Tuning a nanobody against an anti-sigma factor antagonist

The target is a bacterial anti-sigma factor antagonist. Its binding site is a largely helical surface that mixes hydrophobic and polar side chains, and the binder is a 119-residue nanobody.

Target sequence: MASNFTITFEKGIVKIDLPSRLDATNTEGLQNDLKQFIGKKVEKLVFIATNLEYISSAGLRVIIFAKQKIGVDAHIFLIGASDAILNVVKMSGLDNFMTIQDSF

Starting nanobody: QVQLVESGGGLVQAGGSLRLSCGASGTSFSPFFMGWYRQASGKQRELVASIAYFGLTKYADSVKGRFTISRDNAKNTVYLQMNSLKPEDTAVYYCKASLLEGDSWVPYWGQGTQVTVSS

In silico complex, binder last:
Amino acid sequence: MASNFTITFEKGIVKIDLPSRLDATNTEGLQNDLKQFIGKKVEKLVFIATNLEYISSAGLRVIIFAKQKIGVDAHIFLIGASDAILNVVKMSGLDNFMTIQDSF
Amino acid sequence: QVQLVESGGGLVQAGGSLRLSCGASGTSFSPFFMGWYRQASGKQRELVASIAYFGLTKYADSVKGRFTISRDNAKNTVYLQMNSLKPEDTAVYYCKASLLEGDSWVPYWGQGTQVTVSS
């Protein structure tokens, strides 16, 4: 199924509006949508998580993919994540690779 | 039962080198992230370096250029090569590994290994 993620790219900033779930059902679509930014100058990768209620290991792998392939030098932000999402990110160790904020 | 066992700590003069190792046993799954934290006396535990299964790394600013993290996924082992050691690096170094158990991420910690850097 094709991804329905809202993604913008302006002035070196990729913003991704995450839906309520990021899991095996939609992560391939997101990964495919993100491939268009490989090779571009991306300074910031901003994951808007205000609506995000659940993230699986597949979801975490897509975030790592984005860091590795699009923005090894880019700053990754996780914005507006709930306590439940923050716990998953912290317990997995992914928090070491991102800036966690309430707003961008 | 998952266990992390650190080795390689000790006493070293400033400017010297040490190599820390940490093996994860009791699991057939490679941890998603492995890493090293340290805690100096009277201080909070802080990240030193972390490495993802795919090799992506993160270092604390204070150790960049001096420390190198690596991992051997076949052995579930993480290494920390510490060069150009300073007295400020003196701490207990803890290995951490994060595994997915059922639906939950579970962090595991080693017992710690003392690194002491004399001036």
């Amino acid at each position: 199924m094709a991804s329905n993620f809202t993604i913008t790219f302006e002035k070196g900033i990729v913003k991704i509006d995450l839906p309520s779930r990021l899991d095996a059902t939609n992560t391939e679509g997101l990964q495919n949508d993100l491939k268009q930014f490989i090779g571009k100058k991306v300074e910031k990768l901003v994951f808007i998580a205000t609506n995000l209620e659940y993230i699986s290991s597949a979801g975490l792998r897509v975030i790592i993919f984005a860091k590795q392939k699009i923005g090894v030098d880019a700053h990754i932000f996780l914005i507006g994540a709930s306590d439940a999402i923050l716990n998953v990110v912290k317990m997995s160790g992914l928090d070491n690779f991102m800036t966690i904020q309430d707003s961008f | 039962q998952v266990q992390l066992v650190e080795s390689g700590g000790g006493l070293v003069q400033a400017g010297g080198s040490l190599r820390l190792s940490c093996g994860a046993s009791g699991t057939s799954f490679s941890p998603f992230f492995m890493g090293w934290y340290r805690q100096a006396s009277g201080k909070q535990r802080e990240l030193v370096a972390s490495i993802a299964y795919f090799g992506l790394t993160k270092y604390a600013d204070s150790v960049k250029g001096r420390f190198t993290i690596s991992r051997d996924n076949a052995k579930n082992t993480v290494y920390l090569q510490m060069n150009s050691l300073k007295p400020e690096d003196t701490a207990v170094y803890y290995c951490k590994a994060s595994l997915l158990e059922g639906d939950s991420w579970v962090p595991y910690w080693g017992q710690g290994t003392q690194v002491t850097v004399s001036s």

All structures and binding outcomes here are computed, not measured. Numbering runs sequentially along each chain, without an antibody scheme. Each step changes the nanobody and is compared with the reference, the best design so far.

Step 1. S50R and P107V change a CDR2 serine resting on target F97 and a CDR3 proline against target M91. The predicted classification is strongly affinity-reducing. No reliable complex emerges, so the cause is uncertain, though a long, charged arginine may fit poorly beside F97.

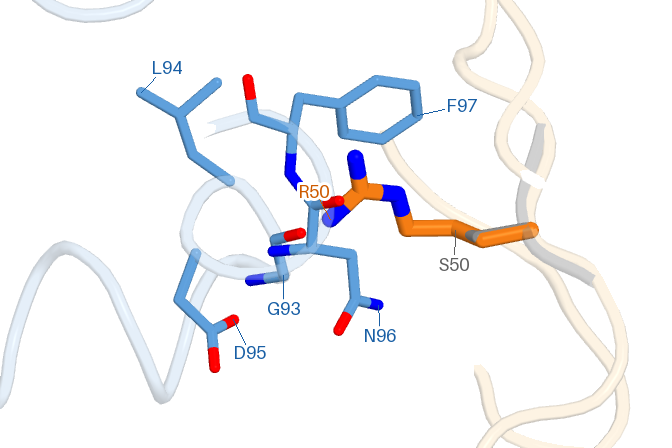
S50R overlaid on the reference pose near target N96 and F97, with the old side chain gray, the new one orange and target residues blue. Dashes in these pictures mark polar contacts in a single prediction; some don't hold up in repeat predictions, and the text doesn't count them.

Step 2. F33G removes a CDR1 ring touching target I64, S92, G93, L94 and F97, while T57N changes a residue that only grazes F97. Predicted affinity decreases sharply, and the binder has no dependable placement. Losing so much hydrophobic surface at 33 is a plausible cause.

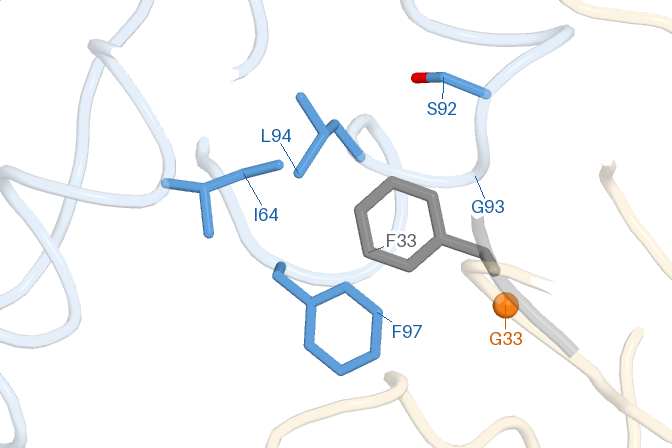
F33G beside target I64, S92, L94 and F97.

Step 3. F33Y adds a hydroxyl to that ring, and L56Y enlarges a CDR2 leucine lying against target I64, K67, Q68 and F97. This binder is predicted to underperform the reference by a wide margin. Its pose is unresolved, but either tyrosine could crowd a snug fit.

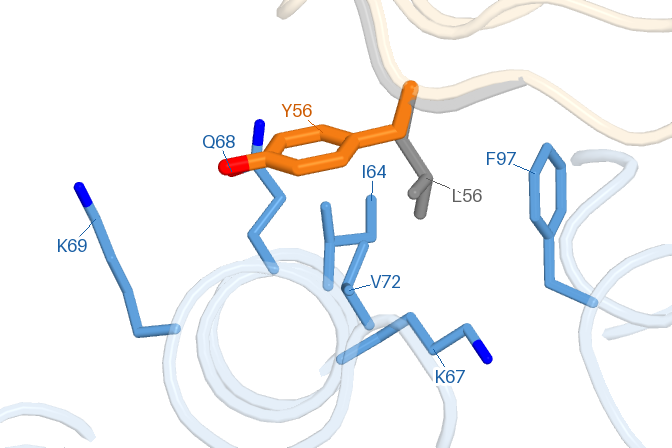
L56Y overlaid on the reference pose near target I64, K67, Q68 and F97.

Step 4. S50Y and L56T change two residues that both touch target F97. The pair is expected to hinder binding severely. Again there is no trustworthy structure. Tyrosine may be too bulky at 50, or threonine too short and polar at 56.

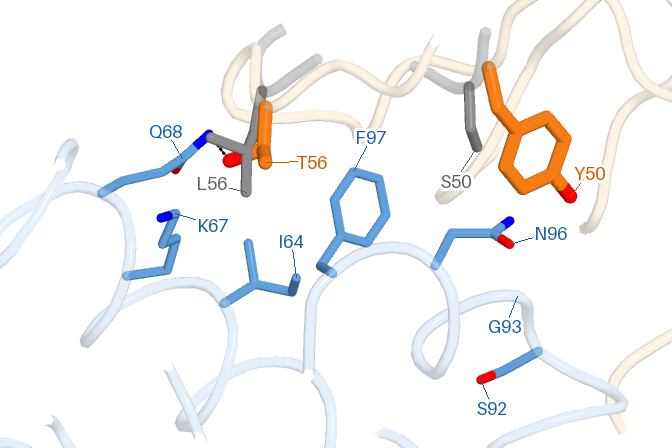
L56T and S50Y near target K67, Q68, N96 and F97.

Step 5. Consider W105F and V106T in CDR3. The tryptophan covers target S57, L60, M91 and S92, while the valine has no lasting contact. Predicted affinity is raised, making this the new reference. F105 keeps the same partners. Binder F32 gains target S92 and L94, while binder F33 trades I64, S92 and L94 for N96. The smaller ring may let CDR1 settle differently, though T106 could contribute without touching the target.

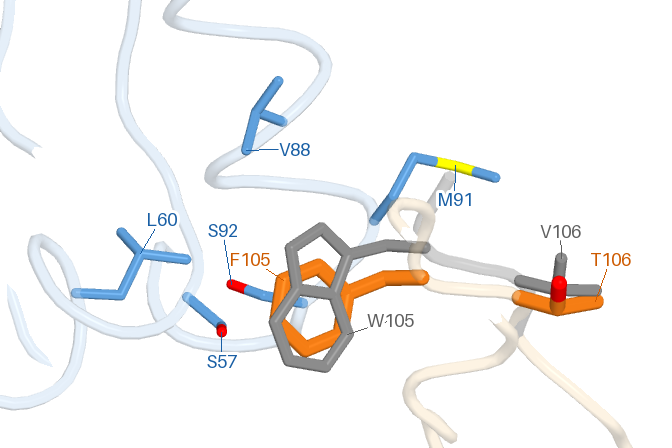
W105F and V106T near target S57, L60, M91 and S92.

Step 6. L100F enlarges a leucine touching target S57, and F105W restores tryptophan against S57, L60, M91 and S92. The modelled classification is affinity-reducing. Both positions keep their partners, but binder F32 loses target S92 and L94. Two enlarged side chains together may shift the neighboring loop.

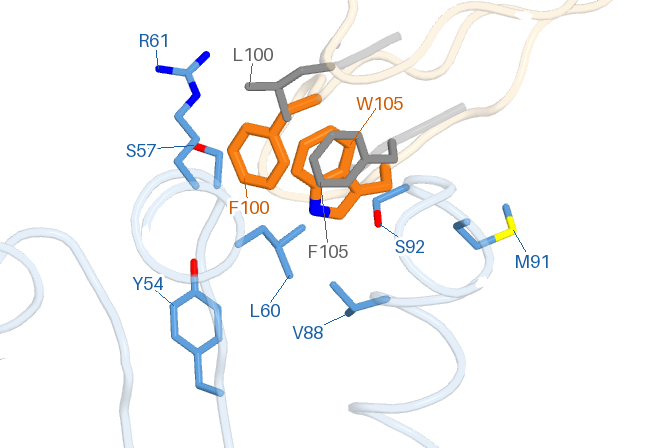
F105W and L100F near target S57, L60, M91 and S92.

Step 7. S50L changes a serine now just brushing target N96 and F97, and A52V enlarges an alanine against F97. Predicted affinity decreases. Both new side chains reach F97 and L50 also meets N96, but binder F33 loses both partners and binder Y37 loses its hydrogen bond to N96. The added bulk seems to displace existing contacts.

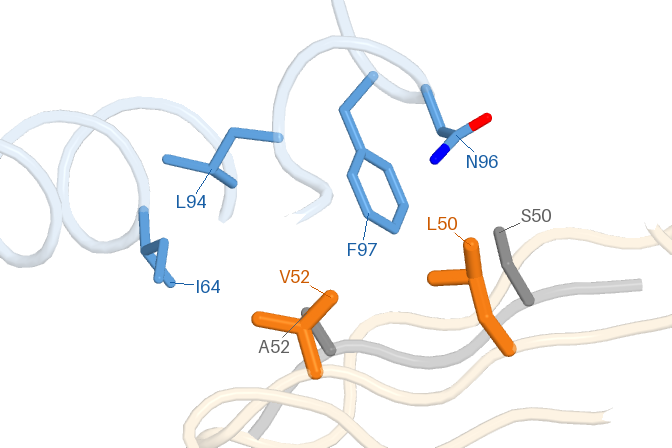
A52V and S50L near target N96 and F97.

Step 8. F105L replaces the ring over target S57, L60, M91 and S92, and P107R replaces the proline against M91. The variant is predicted to fall far short of the reference, with no convincing pose. Losing the ring, or swapping a rigid proline for a charge, could each unsettle CDR3.

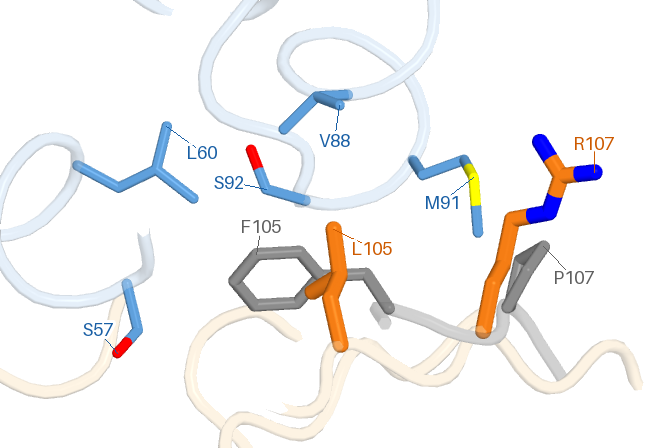
F105L and P107R near target L60, V88 and M91.

Step 9. F29E and G55N change CDR1 and CDR2 residues with no stable target contact. Together they are predicted to help binding, and both enter the reference. E29 stays clear of the target, N55 skims target Q68, and binder F54 stops packing against Q68. These contacts do not explain the gain.

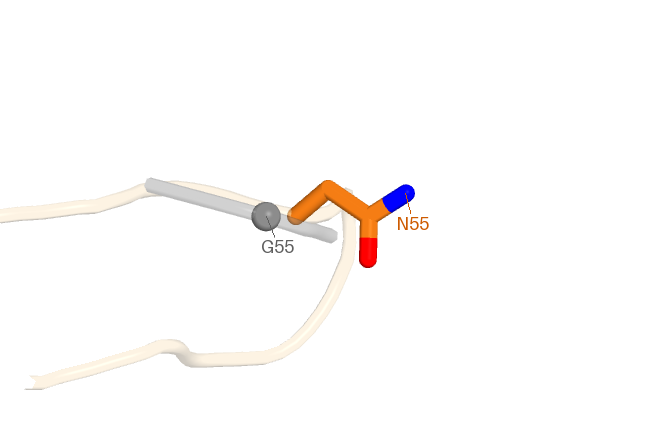
G55N, with no target residue close enough to be drawn.

Step 10. Consider F54T and K58T in CDR2. The phenylalanine now lies against target I64 and F65, with a backbone hydrogen bond to Q68. The lysine touches target F97 and hydrogen bonds to the N96 backbone. Predicted affinity is raised greatly, and both changes are carried forward. T54 keeps the backbone bond and adds a side-chain bond to Q68, while T58 packs against N96 and F97. Binder F33 regains target I64 and L94. Compact, polar threonines may seat the loop better, though their separate effects are unknown.

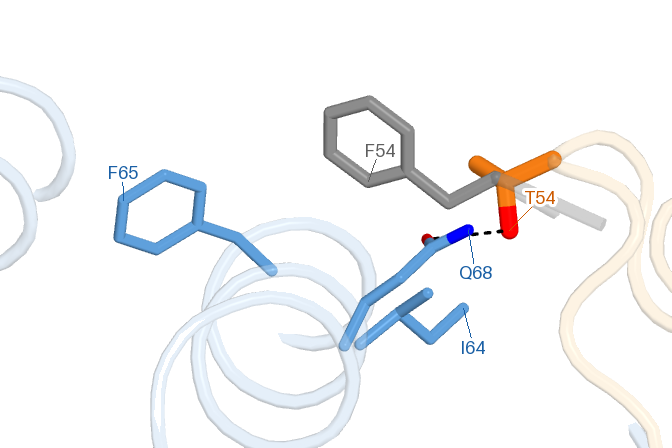
F54T beside target I64, F65 and Q68.

Step 11. S50L and P107M change the serine against target F97 and the proline against target M91. The computed classification is affinity-reducing. M107 still meets M91, but L50 touches N96 instead of F97, and binder Y37 and T58 both lose N96. The Y37 hydrogen bond also disappears in step 7, suggesting that leucine at 50 disrupts it.

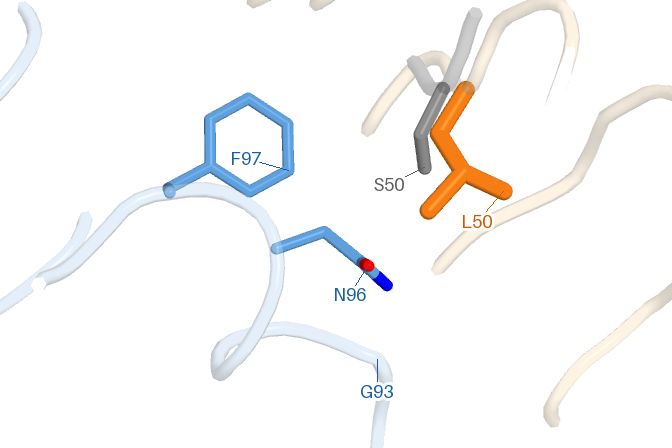
S50L near target G93, N96 and F97.

Step 12. Y53Q changes a tyrosine that packs against and hydrogen bonds to target R61, while L56D changes the leucine against target K67, Q68 and F97. Predicted affinity decreases steeply. Q53 keeps the bond but not the packing, D56 hardly reaches K67 and F97, and binder T54 loses its side-chain bond to Q68. Even beside a lysine, a negative charge seems a poor substitute for hydrophobic contact.

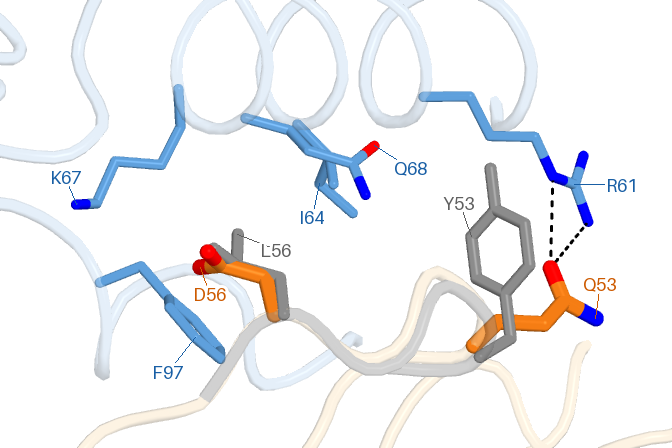
L56D and Y53Q near target R61, K67, Q68 and F97.

Step 13. I51V trims a residue at the fringe of target F97, and F105M replaces the ring spanning target S57, L60, M91 and S92. This binder is expected to underperform the reference. V51 has no persistent contact, and M105 retains only M91 and S92. A flexible chain probably covers this patch less well than a ring.

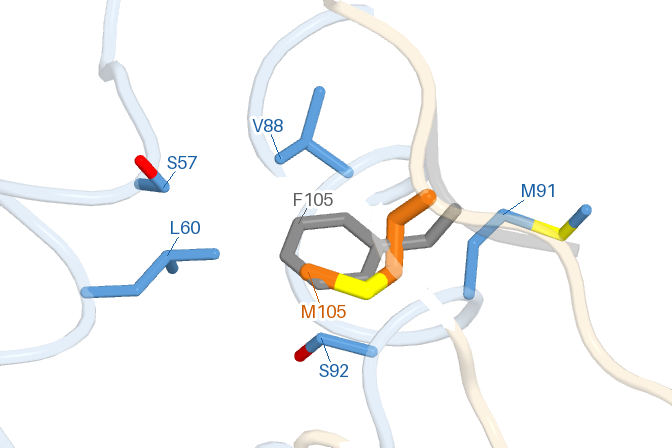
F105M near target S57, L60, M91 and S92.

Step 14. F32Y adds a hydroxyl to the ring against target L60, R61, I64 and S92, while F105L puts leucine over S57, L60, M91 and S92. The pair is predicted to hinder binding greatly. Y32 moves toward S57 and hydrogen bonds to R61, which binder Y53 stops doing. L105 keeps only L60 and S92. The new polar contact apparently cannot offset the lost packing.

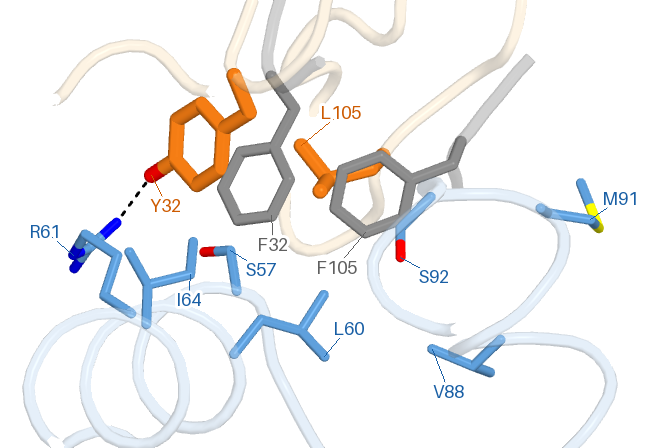
F32Y and F105L near target S57, L60, R61 and M91.

Step 15. Consider F32Y again, now with F33I, which replaces the ring against target I64, S92, G93, L94 and F97. Predicted affinity is neither clearly raised nor lowered, so the reference stays. Y32 keeps the old partners and hydrogen bonds to the target L60 backbone, while I33 holds G93, L94 and F97. Gains and losses elsewhere may balance. Since tyrosine is tolerated here, F105L looks the likelier problem in step 14.

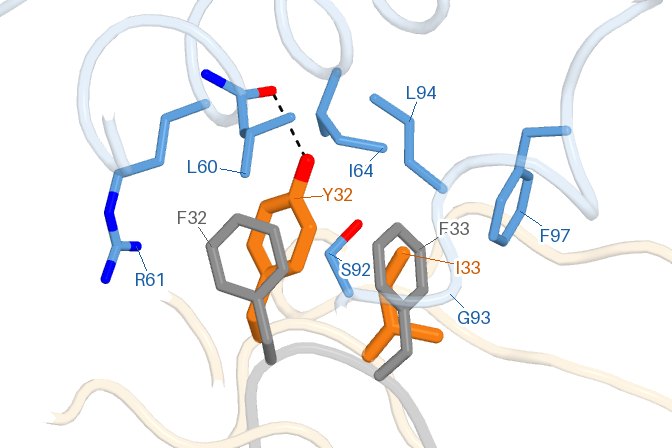
F32Y and F33I near target L60, I64, L94 and F97.

Step 16. N55G reverts the asparagine that skims target Q68, and F105W returns tryptophan to the patch of S57, L60, M91 and S92. The predicted classification is roughly affinity-neutral, and neither change is kept. G55 has no regular contact, while W105 covers the whole patch. Either ring seems workable here, which cautions against crediting step 5 to phenylalanine alone.

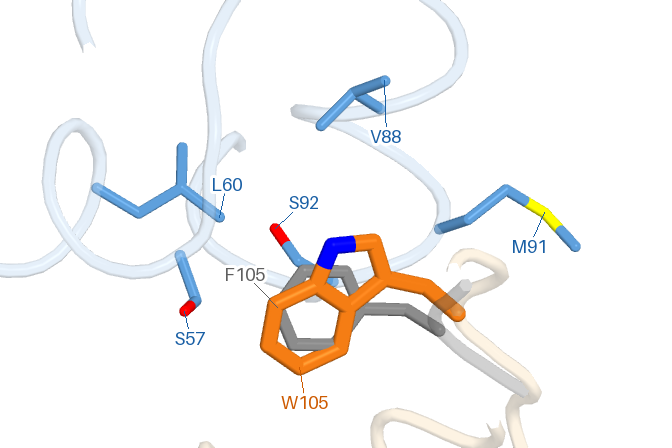
F105W near target S57, L60, M91 and S92.

Step 17. F33G and S50G strip the ring against target I64, S92, G93, L94 and F97, and the serine against F97. Predicted affinity decreases. The glycines barely reach S92 and F97, respectively. Binder F32 picks up target L94 and binder A52 picks up F97, but this probably only partly fills the gap.

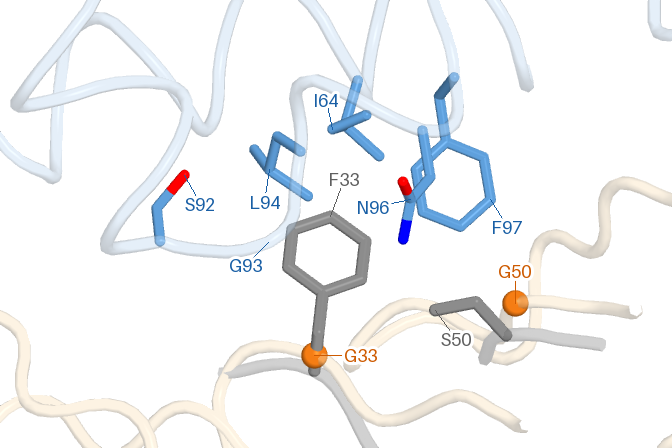
F33G and S50G near target S92, L94 and F97.

Step 18. T54Y changes the threonine hydrogen bonded to target Q68, and F105D swaps the ring over target S57, L60, M91 and S92 for an acid. The variant is predicted to bind far less well than the reference, and no credible pose is found. Burying a charge against leucine and methionine is likely costly, as may be losing the threonine hydroxyl.

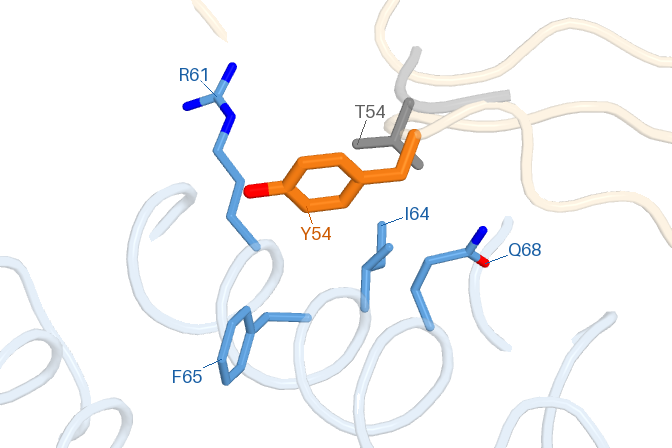
T54Y near target I64, F65 and Q68.

The best design overall comes from step 10 and carries F29E, F54T, G55N, K58T, W105F and V106T. It is predicted to bind far better than the start, with a confidently modelled interface.

Final nanobody: QVQLVESGGGLVQAGGSLRLSCGASGTSESPFFMGWYRQASGKQRELVASIAYTNLTTYADSVKGRFTISRDNAKNTVYLQMNSLKPEDTAVYYCKASLLEGDSFTPYWGQGTQVTVSS

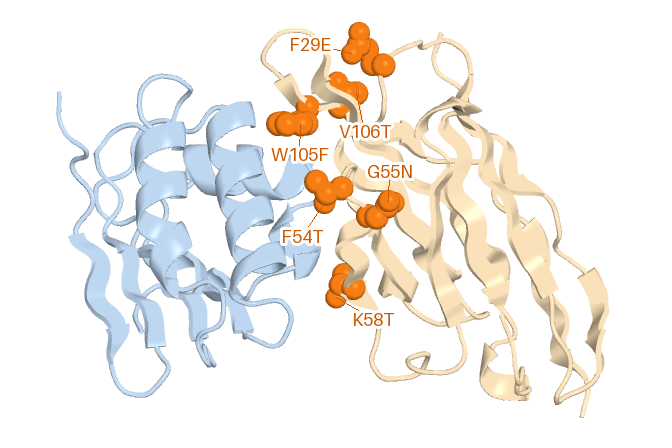
The final complex, with the target pale blue, the binder pale orange and side chains that differ from the start as orange spheres.

So what does this target want? Changes always come in pairs, so single-position lessons are inferences. The predictions favor a hydrophobic center: an aromatic ring at binder 105 over target L60 and M91, another at 32 against L60, R61 and I64, and phenylalanine or perhaps isoleucine at 33 against L94 and F97. Binder L56 covers target K67, Q68 and F97, and P107 sits against M91. No variant replacing either holds up.

Around that center, the predictions favor well-placed polar groups: binder Y53 at target R61, T54 at Q68, Y37 at N96, S98 at the backbone of M91 and S92, and a compact T58 against N96 and F97. They disfavor bulk at binder 50, glycine at 33, an acid at 56 and non-aromatic side chains at 105.